# Fitting a minibinder to a Ramlibacter ferredoxin

The surface this binder covers on its target, a ferredoxin from Ramlibacter, is almost entirely helical. Leucines, alanines and a valine form a nonpolar patch, with arginines and glutamates around it.

Target sequence: MSKRLIDRCIQASELCALACEAALATDNAYTSPGTDPYSRPHLAMVSCASVCGLVSRALREGDADLELLRWCAEMCMACATPQMPPGVNSAAWSLVVRVCRRCAMECNALIDAVTSSARTAIDATRDSGFQVLADE

Starting binder, 88 residues: MNKKENLSPEVRKAIGKYLYVLLEEEAYENPGDTEALKEVLAKAVKELASETGLSRDELLQLMVSAVREETGGDEELVEEYKKIFREA

A model of the two together, with the target as the first chain:
């Protein structure tokens, strides 16, 4: 598995967690009376920050968990929606969208690399005849 | 201060790290290609200045702070990225 893909995913996920946490910390709606801190966009940022933190830590420890990467890619795409959360600073949110998109892309690239390795192994198990060209 | 007054230290730190990550990723993909670094940085700085209201000098300082923090004070890299920033 490519060290470059792992390193890029680590950096992207750490940046995404940082940006989401920073945006939530300045969110007037999150701290203001009468504002719902459990709105869908706010929950998406909270979830994205959490799962990105888990991904970066797992990858730094050498664990490329496919299900965790899929979860992270899904949360990052959900967070990168065009609808700005009420009360969040618009410049902070613009950064969140940007870095979540990057994180989803990097998670997907790593998922593709892991999946390609698994498919090669499955094909070898199913039929050795199909595996002749995979060694190249 | 309009947009700048709404930018907490945490958001400013995230902006700086974003610039550092862009430079590090481009340097990895295209080793030794300083023009590629300038192009990536010029685009990001233009977009961030528009979106955040931060000046070029403020973005430079945020990038410098991020490089120092992420590299443990690699002053040679700081000077290299400062030069690229100023030429972008």
């Amino acid at each position: 598995m490519s060290k470059r893909l792992i390193d890029r995913c680590i950096q992207a996920s750490e940046l995404c967690a940082l940006a989401c946490e920073a945006a939530l910390a300045t969110d007037n709606a999150y701290t203001s009376p009468g504002t719902d801190p459990y709105s869908r966009p706010h929950l998406a940022m909270v979830s994205c920050a959490s799962v990105c933190g888990l991904v970066s830590r797992a990858l730094r420890e050498g664990d490329a968990d496919l299900e965790l990467l899929r979860w992270c890619a899904e949360m990052c795409m959900a967070c990168a929606t065009p609808q700005m959360p009420p009360g969040v600073n618009s410049a902070a949110w613009s950064l969140v969208v940007r870095v979540c998109r990057r994180c989803a892309m990097e998670c997907n690239a790593l998922i593709d690399a892991v999946t390609s390795s698994a498919r090669t192994a499955i094909d070898a198990t199913r039929d050795s005849g199909f595996q002749v060209l995979a060694d190249e | 201060m309009n947009k700048k007054e709404n930018l907490s230290p945490e958001v400013r730190k995230a902006i700086g790290k974003y610039l550092y990550v862009l430079l590090e990723e481009e340097a990895y993909e295209n080793p030794g290609d300083t023009e590629a670094l300038k192009e990536v940085l010029a685009k990001a700085v233009k977009e961030l200045a528009s979106e955040t209201g931060l000046s070029r000098d403020e973005l430079l300082q945020l990038m410098v702070s991020a490089v120092r923090e992420e590299t443990g004070g690699d002053e040679e890299l700081v000077e290299e990225y400062k030069k690229i920033f100023r030429e972008a």

The binder's second helix lies across target residues L15, L18 and A22 and reaches R8, while its third helix meets target residues A91, S94 and R98. All structures and binding outcomes here are computed predictions, not measurements.

Each step mutates the running best, initially the starting binder, and its mutations carry forward only if they improve on it. A numbered "position" always belongs to the binder.

## Step 1: Positions 14 and 51

What happens with A to I at position 14 and E to W at position 51?

The pair is predicted to be very harmful, and no reliable bound structure emerges. Binder A14 had nestled against target L18 and A19, while binder E51 formed a salt bridge with target R98. Crowding, lost charge pairing or both could be responsible.

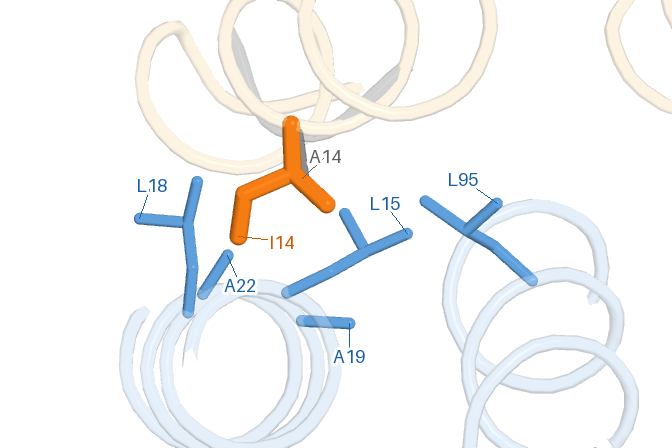
A to I at position 14, overlaid on the earlier pose, with the old side chain gray, the new one orange, and target L15, L18, A19, A22 and L95 blue. Only one of the repeated predictions is pictured each time, with dashes for its possible hydrogen bonds; a bond that most other predictions lack is treated as absent in the text.

## Step 2: Positions 17 and 25

How do K to F at position 17 and E to N at position 25 fare?

They are predicted to be harmful. Phenylalanine touches target Q11 and L15 but cannot replace lysine's salt bridge to target E14. Asparagine stays against target R8 without glutamate's bridges to R8 and R102, and binder V21 loses target L15. The new packing seems a poor exchange.

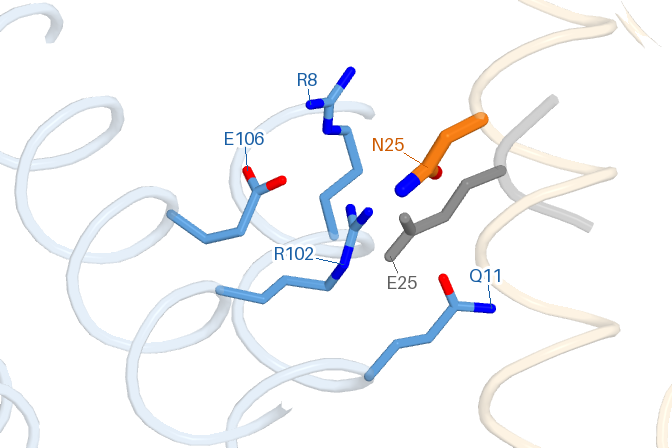
E to N at position 25, with target R8, Q11, R102 and E106.

## Step 3: Positions 14 and 47

What about A to F at position 14 with E to Y at position 47?

The prediction is strongly harmful, and the binder cannot be placed with confidence. Tyrosine removes the charge that paired with target R98, while phenylalanine puts a ring where a methyl group sat. As in step 1, position 14 may lack room.

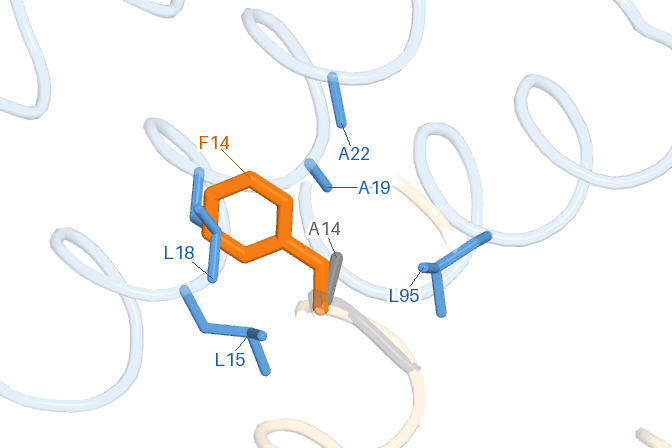
A to F at position 14, overlaid on the earlier pose among target L15, L18, A19, A22 and L95.

## Step 4: Positions 10 and 21

Where do E to R at position 10 and V to A at position 21 lead?

This combination is predicted to be harmful. Arginine gains a salt bridge to target E21, but alanine no longer reaches target L15 as valine did. Binder K17 and E25 also lose their bridges to target E14 and R8, respectively, so the losses plausibly outweigh the gain.

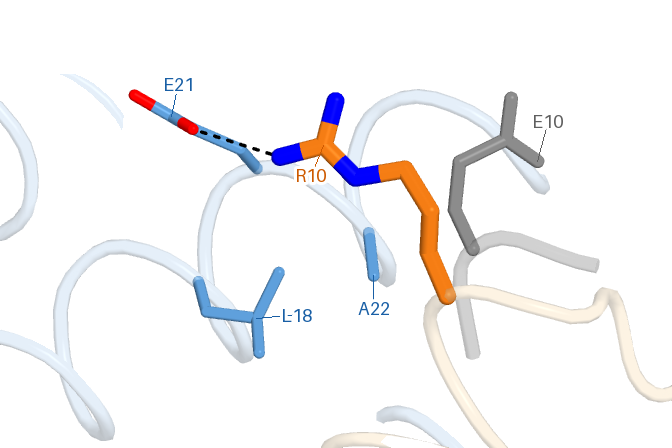
E to R at position 10, beside target L18, E21 and A22.

## Step 5: Positions 29 and 51

What follows from E to R at position 29 and E to D at position 51?

A harmful effect is predicted. Aspartate preserves the hydrogen bond to target S94 and the bridge to target R98. The likelier problem is position 29, where attraction to target R8 becomes a meeting of positive charges. Binder E25 loses its hold on that arginine too.

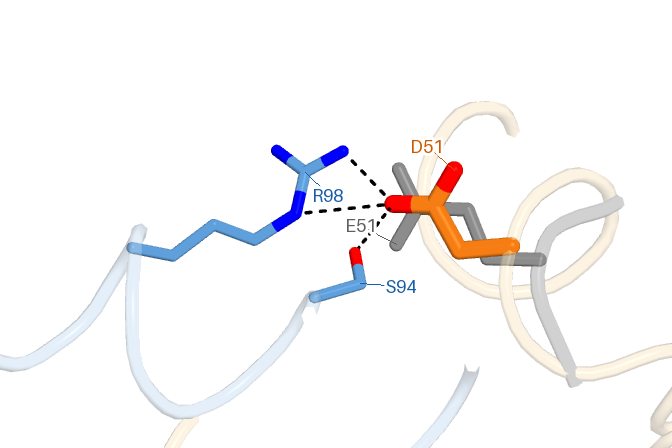
E to D at position 51, with target S94 and R98.

## Step 6: Positions 10 and 13

How does the binder respond to E to L at position 10 and K to R at position 13?

The mutations are predicted to be helpful, and both enter the running best. Leucine keeps glutamate's contact with target A22 and adds target L18, while position 13 only grazes that leucine before and after. Better nonpolar packing is a reasonable explanation, although neither mutation is tested alone.

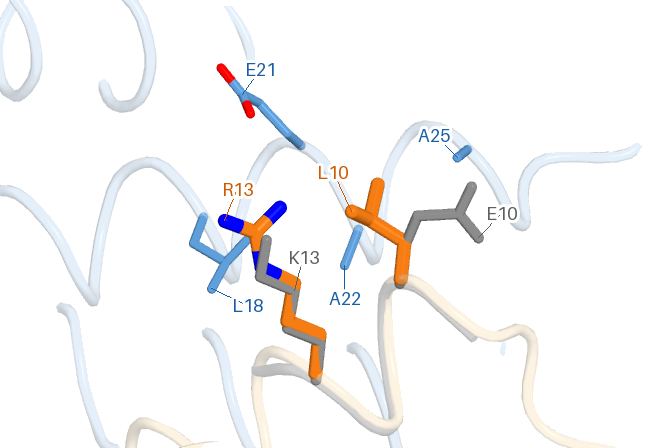
E to L at position 10 and K to R at position 13, with target L18, E21, A22 and A25.

## Step 7: Positions 11 and 28

What comes of V to L at position 11 and Y to H at position 28?

Together they are predicted to be helpful, giving a new running best. Leucine lies against target A22 and A92, as valine did, while histidine largely gives up tyrosine's contact with target R4. Leucine may fill the space more snugly, but the contacts do not clearly explain the gain.

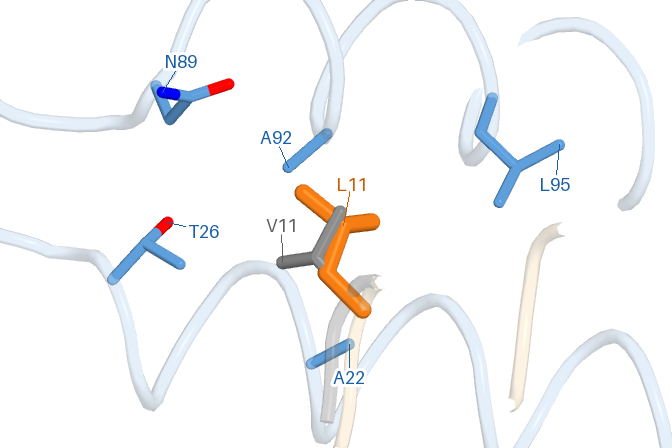
V to L at position 11, among target A22, T26, N89, A92 and L95.

## Step 8: Positions 17 and 25

What is the effect of K to Y at position 17 with E to N at position 25?

It is predicted to be harmful. Tyrosine still touches target E14 and L15, but the salt bridge and the contact with target L18 disappear. Asparagine only brushes its neighbors and drops the bridge to target R102. As in step 2, removing both charges appears costly.

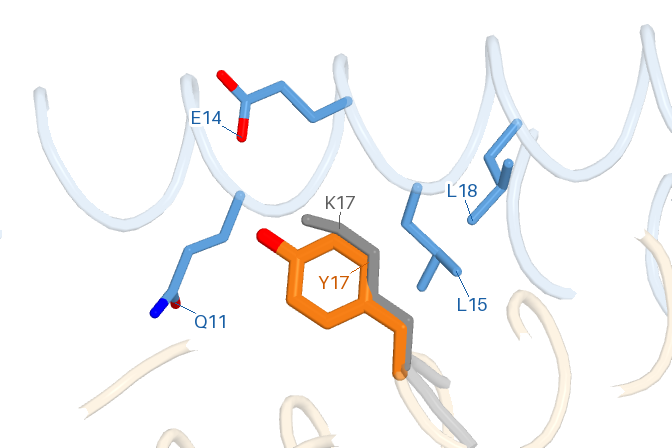
K to Y at position 17, with target Q11, E14, L15 and L18.

## Step 9: Positions 14 and 29

How do A to K at position 14 and E to P at position 29 turn out?

They are predicted to be severely harmful. Lysine finds target Q11 and E14, but the binder shifts, and its L10 and L11 leave target A22. Proline removes the bridge to target R8 and may distort the helix. New contacts can come at the expense of the overall fit.

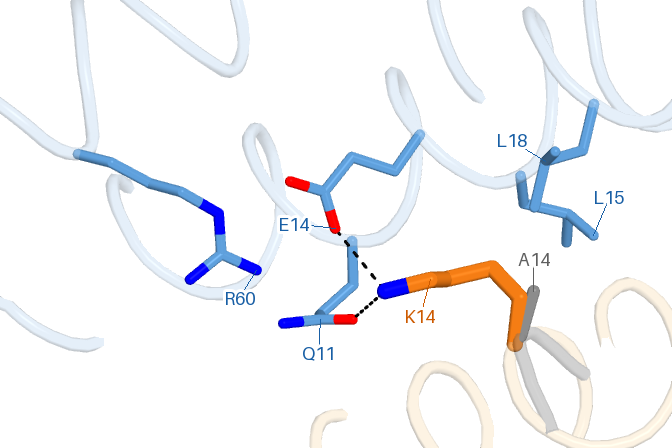
A to K at position 14, with the old binder overlaid on the new pose near target Q11, E14, L15, L18 and R60.

## Step 10: Positions 21 and 25

What do V to L at position 21 and E to M at position 25 bring?

The predicted effect is very harmful. Leucine keeps target L15 and adds Q11. Methionine rests against target A12 and R102, giving up the packing with R8 and the bridge to R102. Lost attraction or extra bulk at position 21 might explain this.

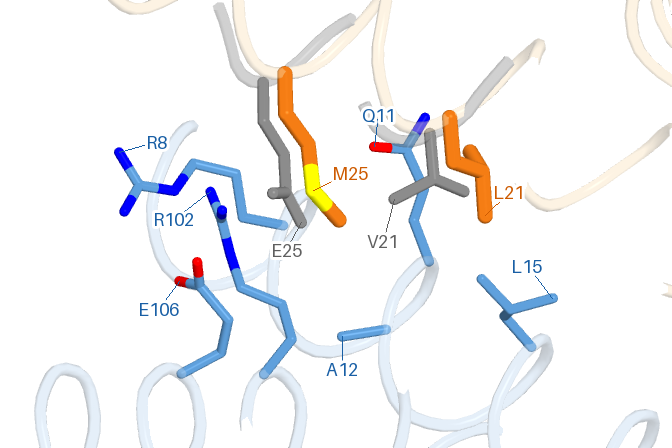
E to M at position 25 and V to L at position 21, with target R8, Q11, A12, L15, R102 and E106.

## Step 11: Positions 20 and 29

And Y to Q at position 20 with E to Q at position 29?

These are predicted to be harmful. Binder Q20 makes a hydrogen bond to target Q11, which tyrosine hardly reached. However, neutralizing position 29 ends its bridge to target R8, and binder K17 loses its bridge to target E14. With step 5, this suggests that position 29 benefits from a negative charge.

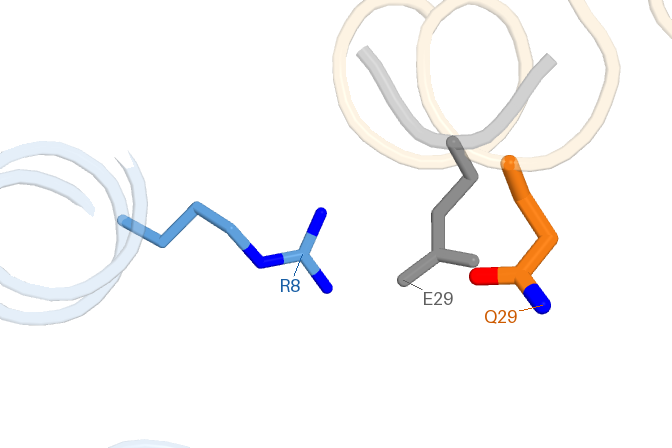
E to Q at position 29, with target R8.

## Step 12: Positions 48 and 51

How does the third helix take L to I at position 48 and E to R at position 51?

The pair is predicted to be highly harmful, leaving no trustworthy pose. Binder L48 scarcely met target R98, whereas binder E51 paired with its charge. Arginine could repel that partner, and the branched isoleucine could disturb the binder's own packing.

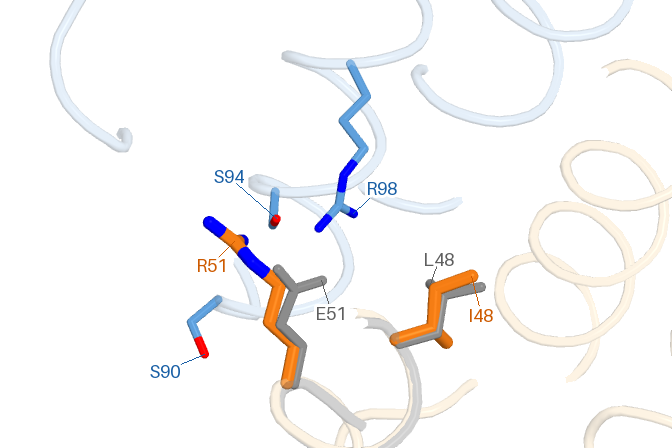
E to R at position 51 and L to I at position 48, overlaid on the earlier pose near target S90, S94 and R98.

## Step 13: Positions 25 and 47

What results from E to L at position 25 and E to G at position 47?

A very harmful change is predicted. Leucine contacts target R8 and R102, with a backbone hydrogen bond to the former, but cannot form a salt bridge. Position 47 now only skims target R98 with either residue, so any cost of glycine may come from loosening the third helix.

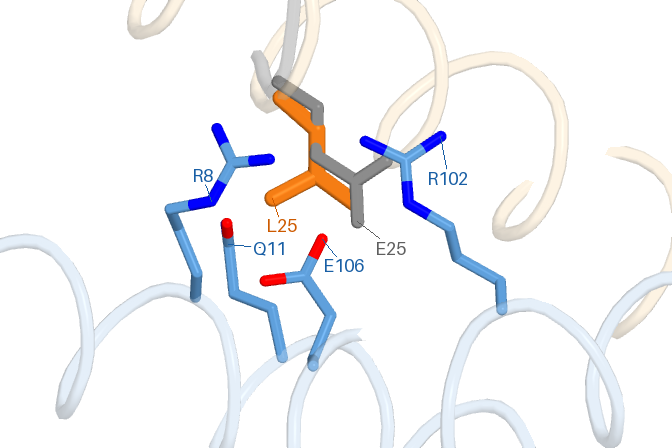
E to L at position 25, among target R8, Q11, R102 and E106.

## Step 14: Positions 11 and 47

Where do L to T at position 11 and E to Q at position 47 leave the design?

They are predicted to be harmless but no improvement, so the running best stands. Threonine keeps target A92 and loses A22, while glutamine settles against target R98. Binder E25 regains its bridge to target R8, and binder E51 loses its hydrogen bond to target S94. These changes may cancel out.

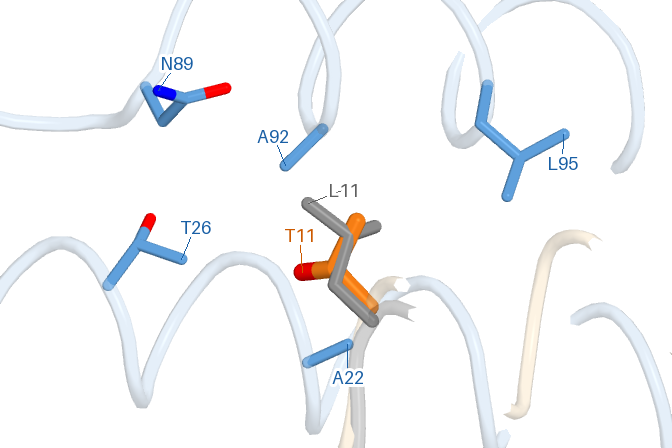
L to T at position 11, with target A22, T26, N89, A92 and L95.

## Step 15: Positions 20 and 25

What happens when Y to Q at position 20 accompanies E to F at position 25?

The predicted result is about neutral, and neither is kept. Phenylalanine forfeits the salt bridge but spreads across target R8, Q11, R102 and E106, and removes a negative charge near that glutamate. Binder Q20 and K17 form hydrogen bonds to target Q11, though the lysine leaves target E14 and L18. Other contacts can apparently offset lost charge pairs.

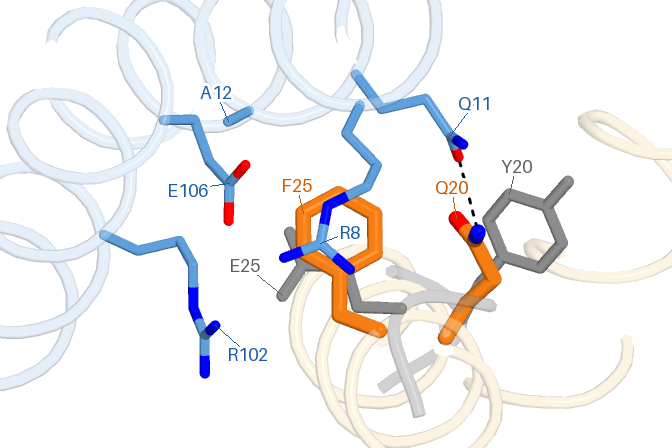
E to F at position 25 and Y to Q at position 20, with target R8, Q11, A12, R102 and E106.

## Step 16: Positions 8 and 10

How about S to E at position 8 and L to W at position 10?

This pair is predicted to be harmful. Glutamate, in a binder loop, gains contact with target A25 and T26. Tryptophan retains target E21 and A22 but loses L18. That loss may matter, since it undoes a contact gained in step 6.

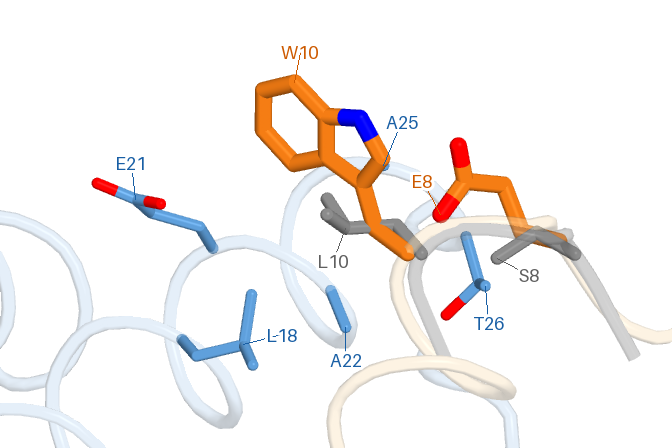
L to W at position 10 and S to E at position 8, with target L18, E21, A22, A25 and T26.

## Step 17: Positions 17 and 51

What do K to R at position 17 and E to M at position 51 do?

Their effect is predicted to be harmful. Arginine stays on target L15 and L18 yet, despite its charge, does not bridge to target E14. Methionine touches target S94 and R98 without glutamate's polar bonds. Packing alone seems insufficient here.

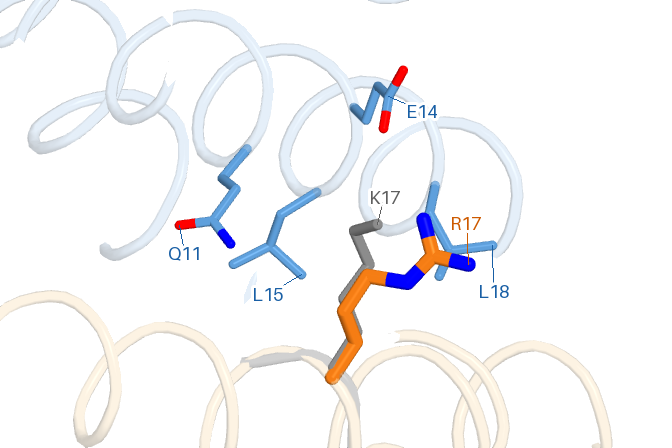
K to R at position 17, beside target Q11, E14, L15 and L18.

## Step 18: Positions 51 and 52

How do E to Y at position 51 and T to D at position 52 compare with the running best?

They are predicted to be very harmful. Tyrosine lies against target A91 and S94, abandoning the bridge to R98. Aspartate finds no stable partner where threonine lightly touched target A91. The lost bridge and the unpaired charge may both contribute.

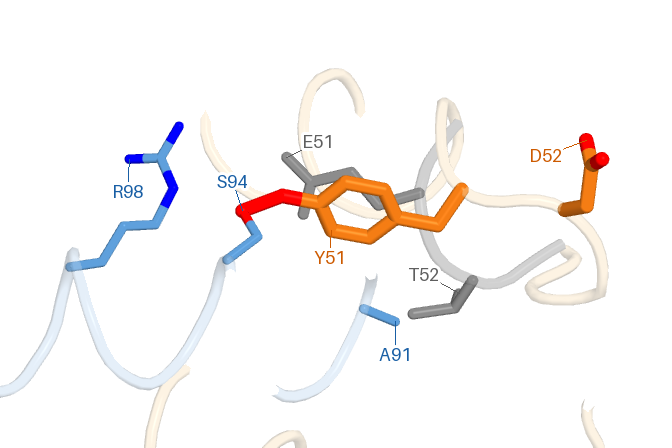
E to Y at position 51 and T to D at position 52, with target A91, S94 and R98.

## Step 19: Positions 17 and 20

What follows K to Y at position 17 and Y to H at position 20?

The prediction is harmful. Binder Y17 preserves packing with target E14, L15 and L18, but a hydrogen bond replaces the salt bridge. Histidine loses position 20's faint contact with target Q11. A neutral hydroxyl may be a poor substitute for lysine's charge.

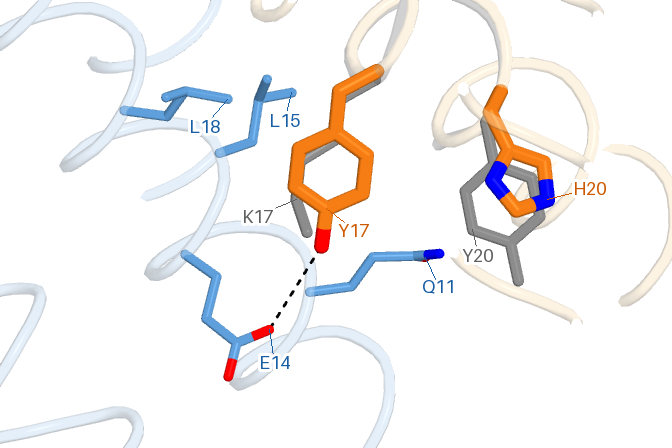
K to Y at position 17 and Y to H at position 20, with target Q11, E14, L15 and L18.

## What this target wants

The best design overall comes from step 7 and is predicted to bind better than the start. It carries E to L at position 10, V to L at position 11, K to R at position 13 and Y to H at position 28.

Final sequence: MNKKENLSPLLRRAIGKYLYVLLEEEAHENPGDTEALKEVLAKAVKELASETGLSRDELLQLMVSAVREETGGDEELVEEYKKIFREA

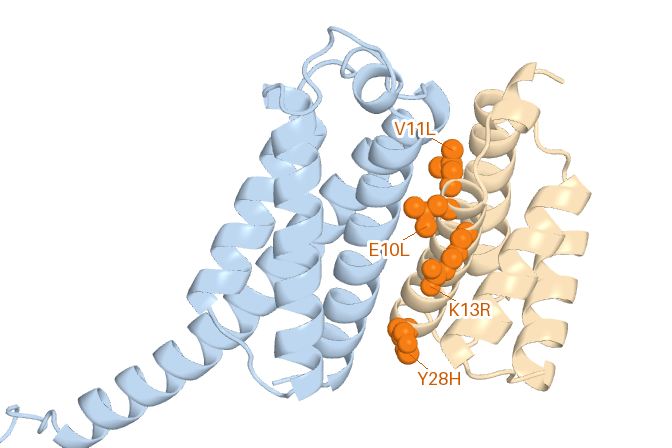
The final complex, with the target pale blue, the binder pale orange and the mutated side chains as orange spheres.

The predictions favor a nonpolar face on the binder's second helix: leucines at positions 10 and 11 against target L18, A22 and A92, a small alanine at position 14, and valine at position 21 against target L15. Binder Y18, never mutated, spans target L15, L95, R98 and V99.

Around that face they favor complementary charges, with binder K17 meeting target E14 and binder E25, E29 and E51 meeting target R102, R8 and R98, respectively. Threonine at position 11 and phenylalanine at position 25 are tolerated in the combinations tried.

Because the mutations come in pairs, each preference is an inference. With that caution, the predictions argue against bulk at position 14, replacing lysine at position 17, neutralizing or reversing the charge at positions 29 and 51, and putting proline or glycine into the contacting helices.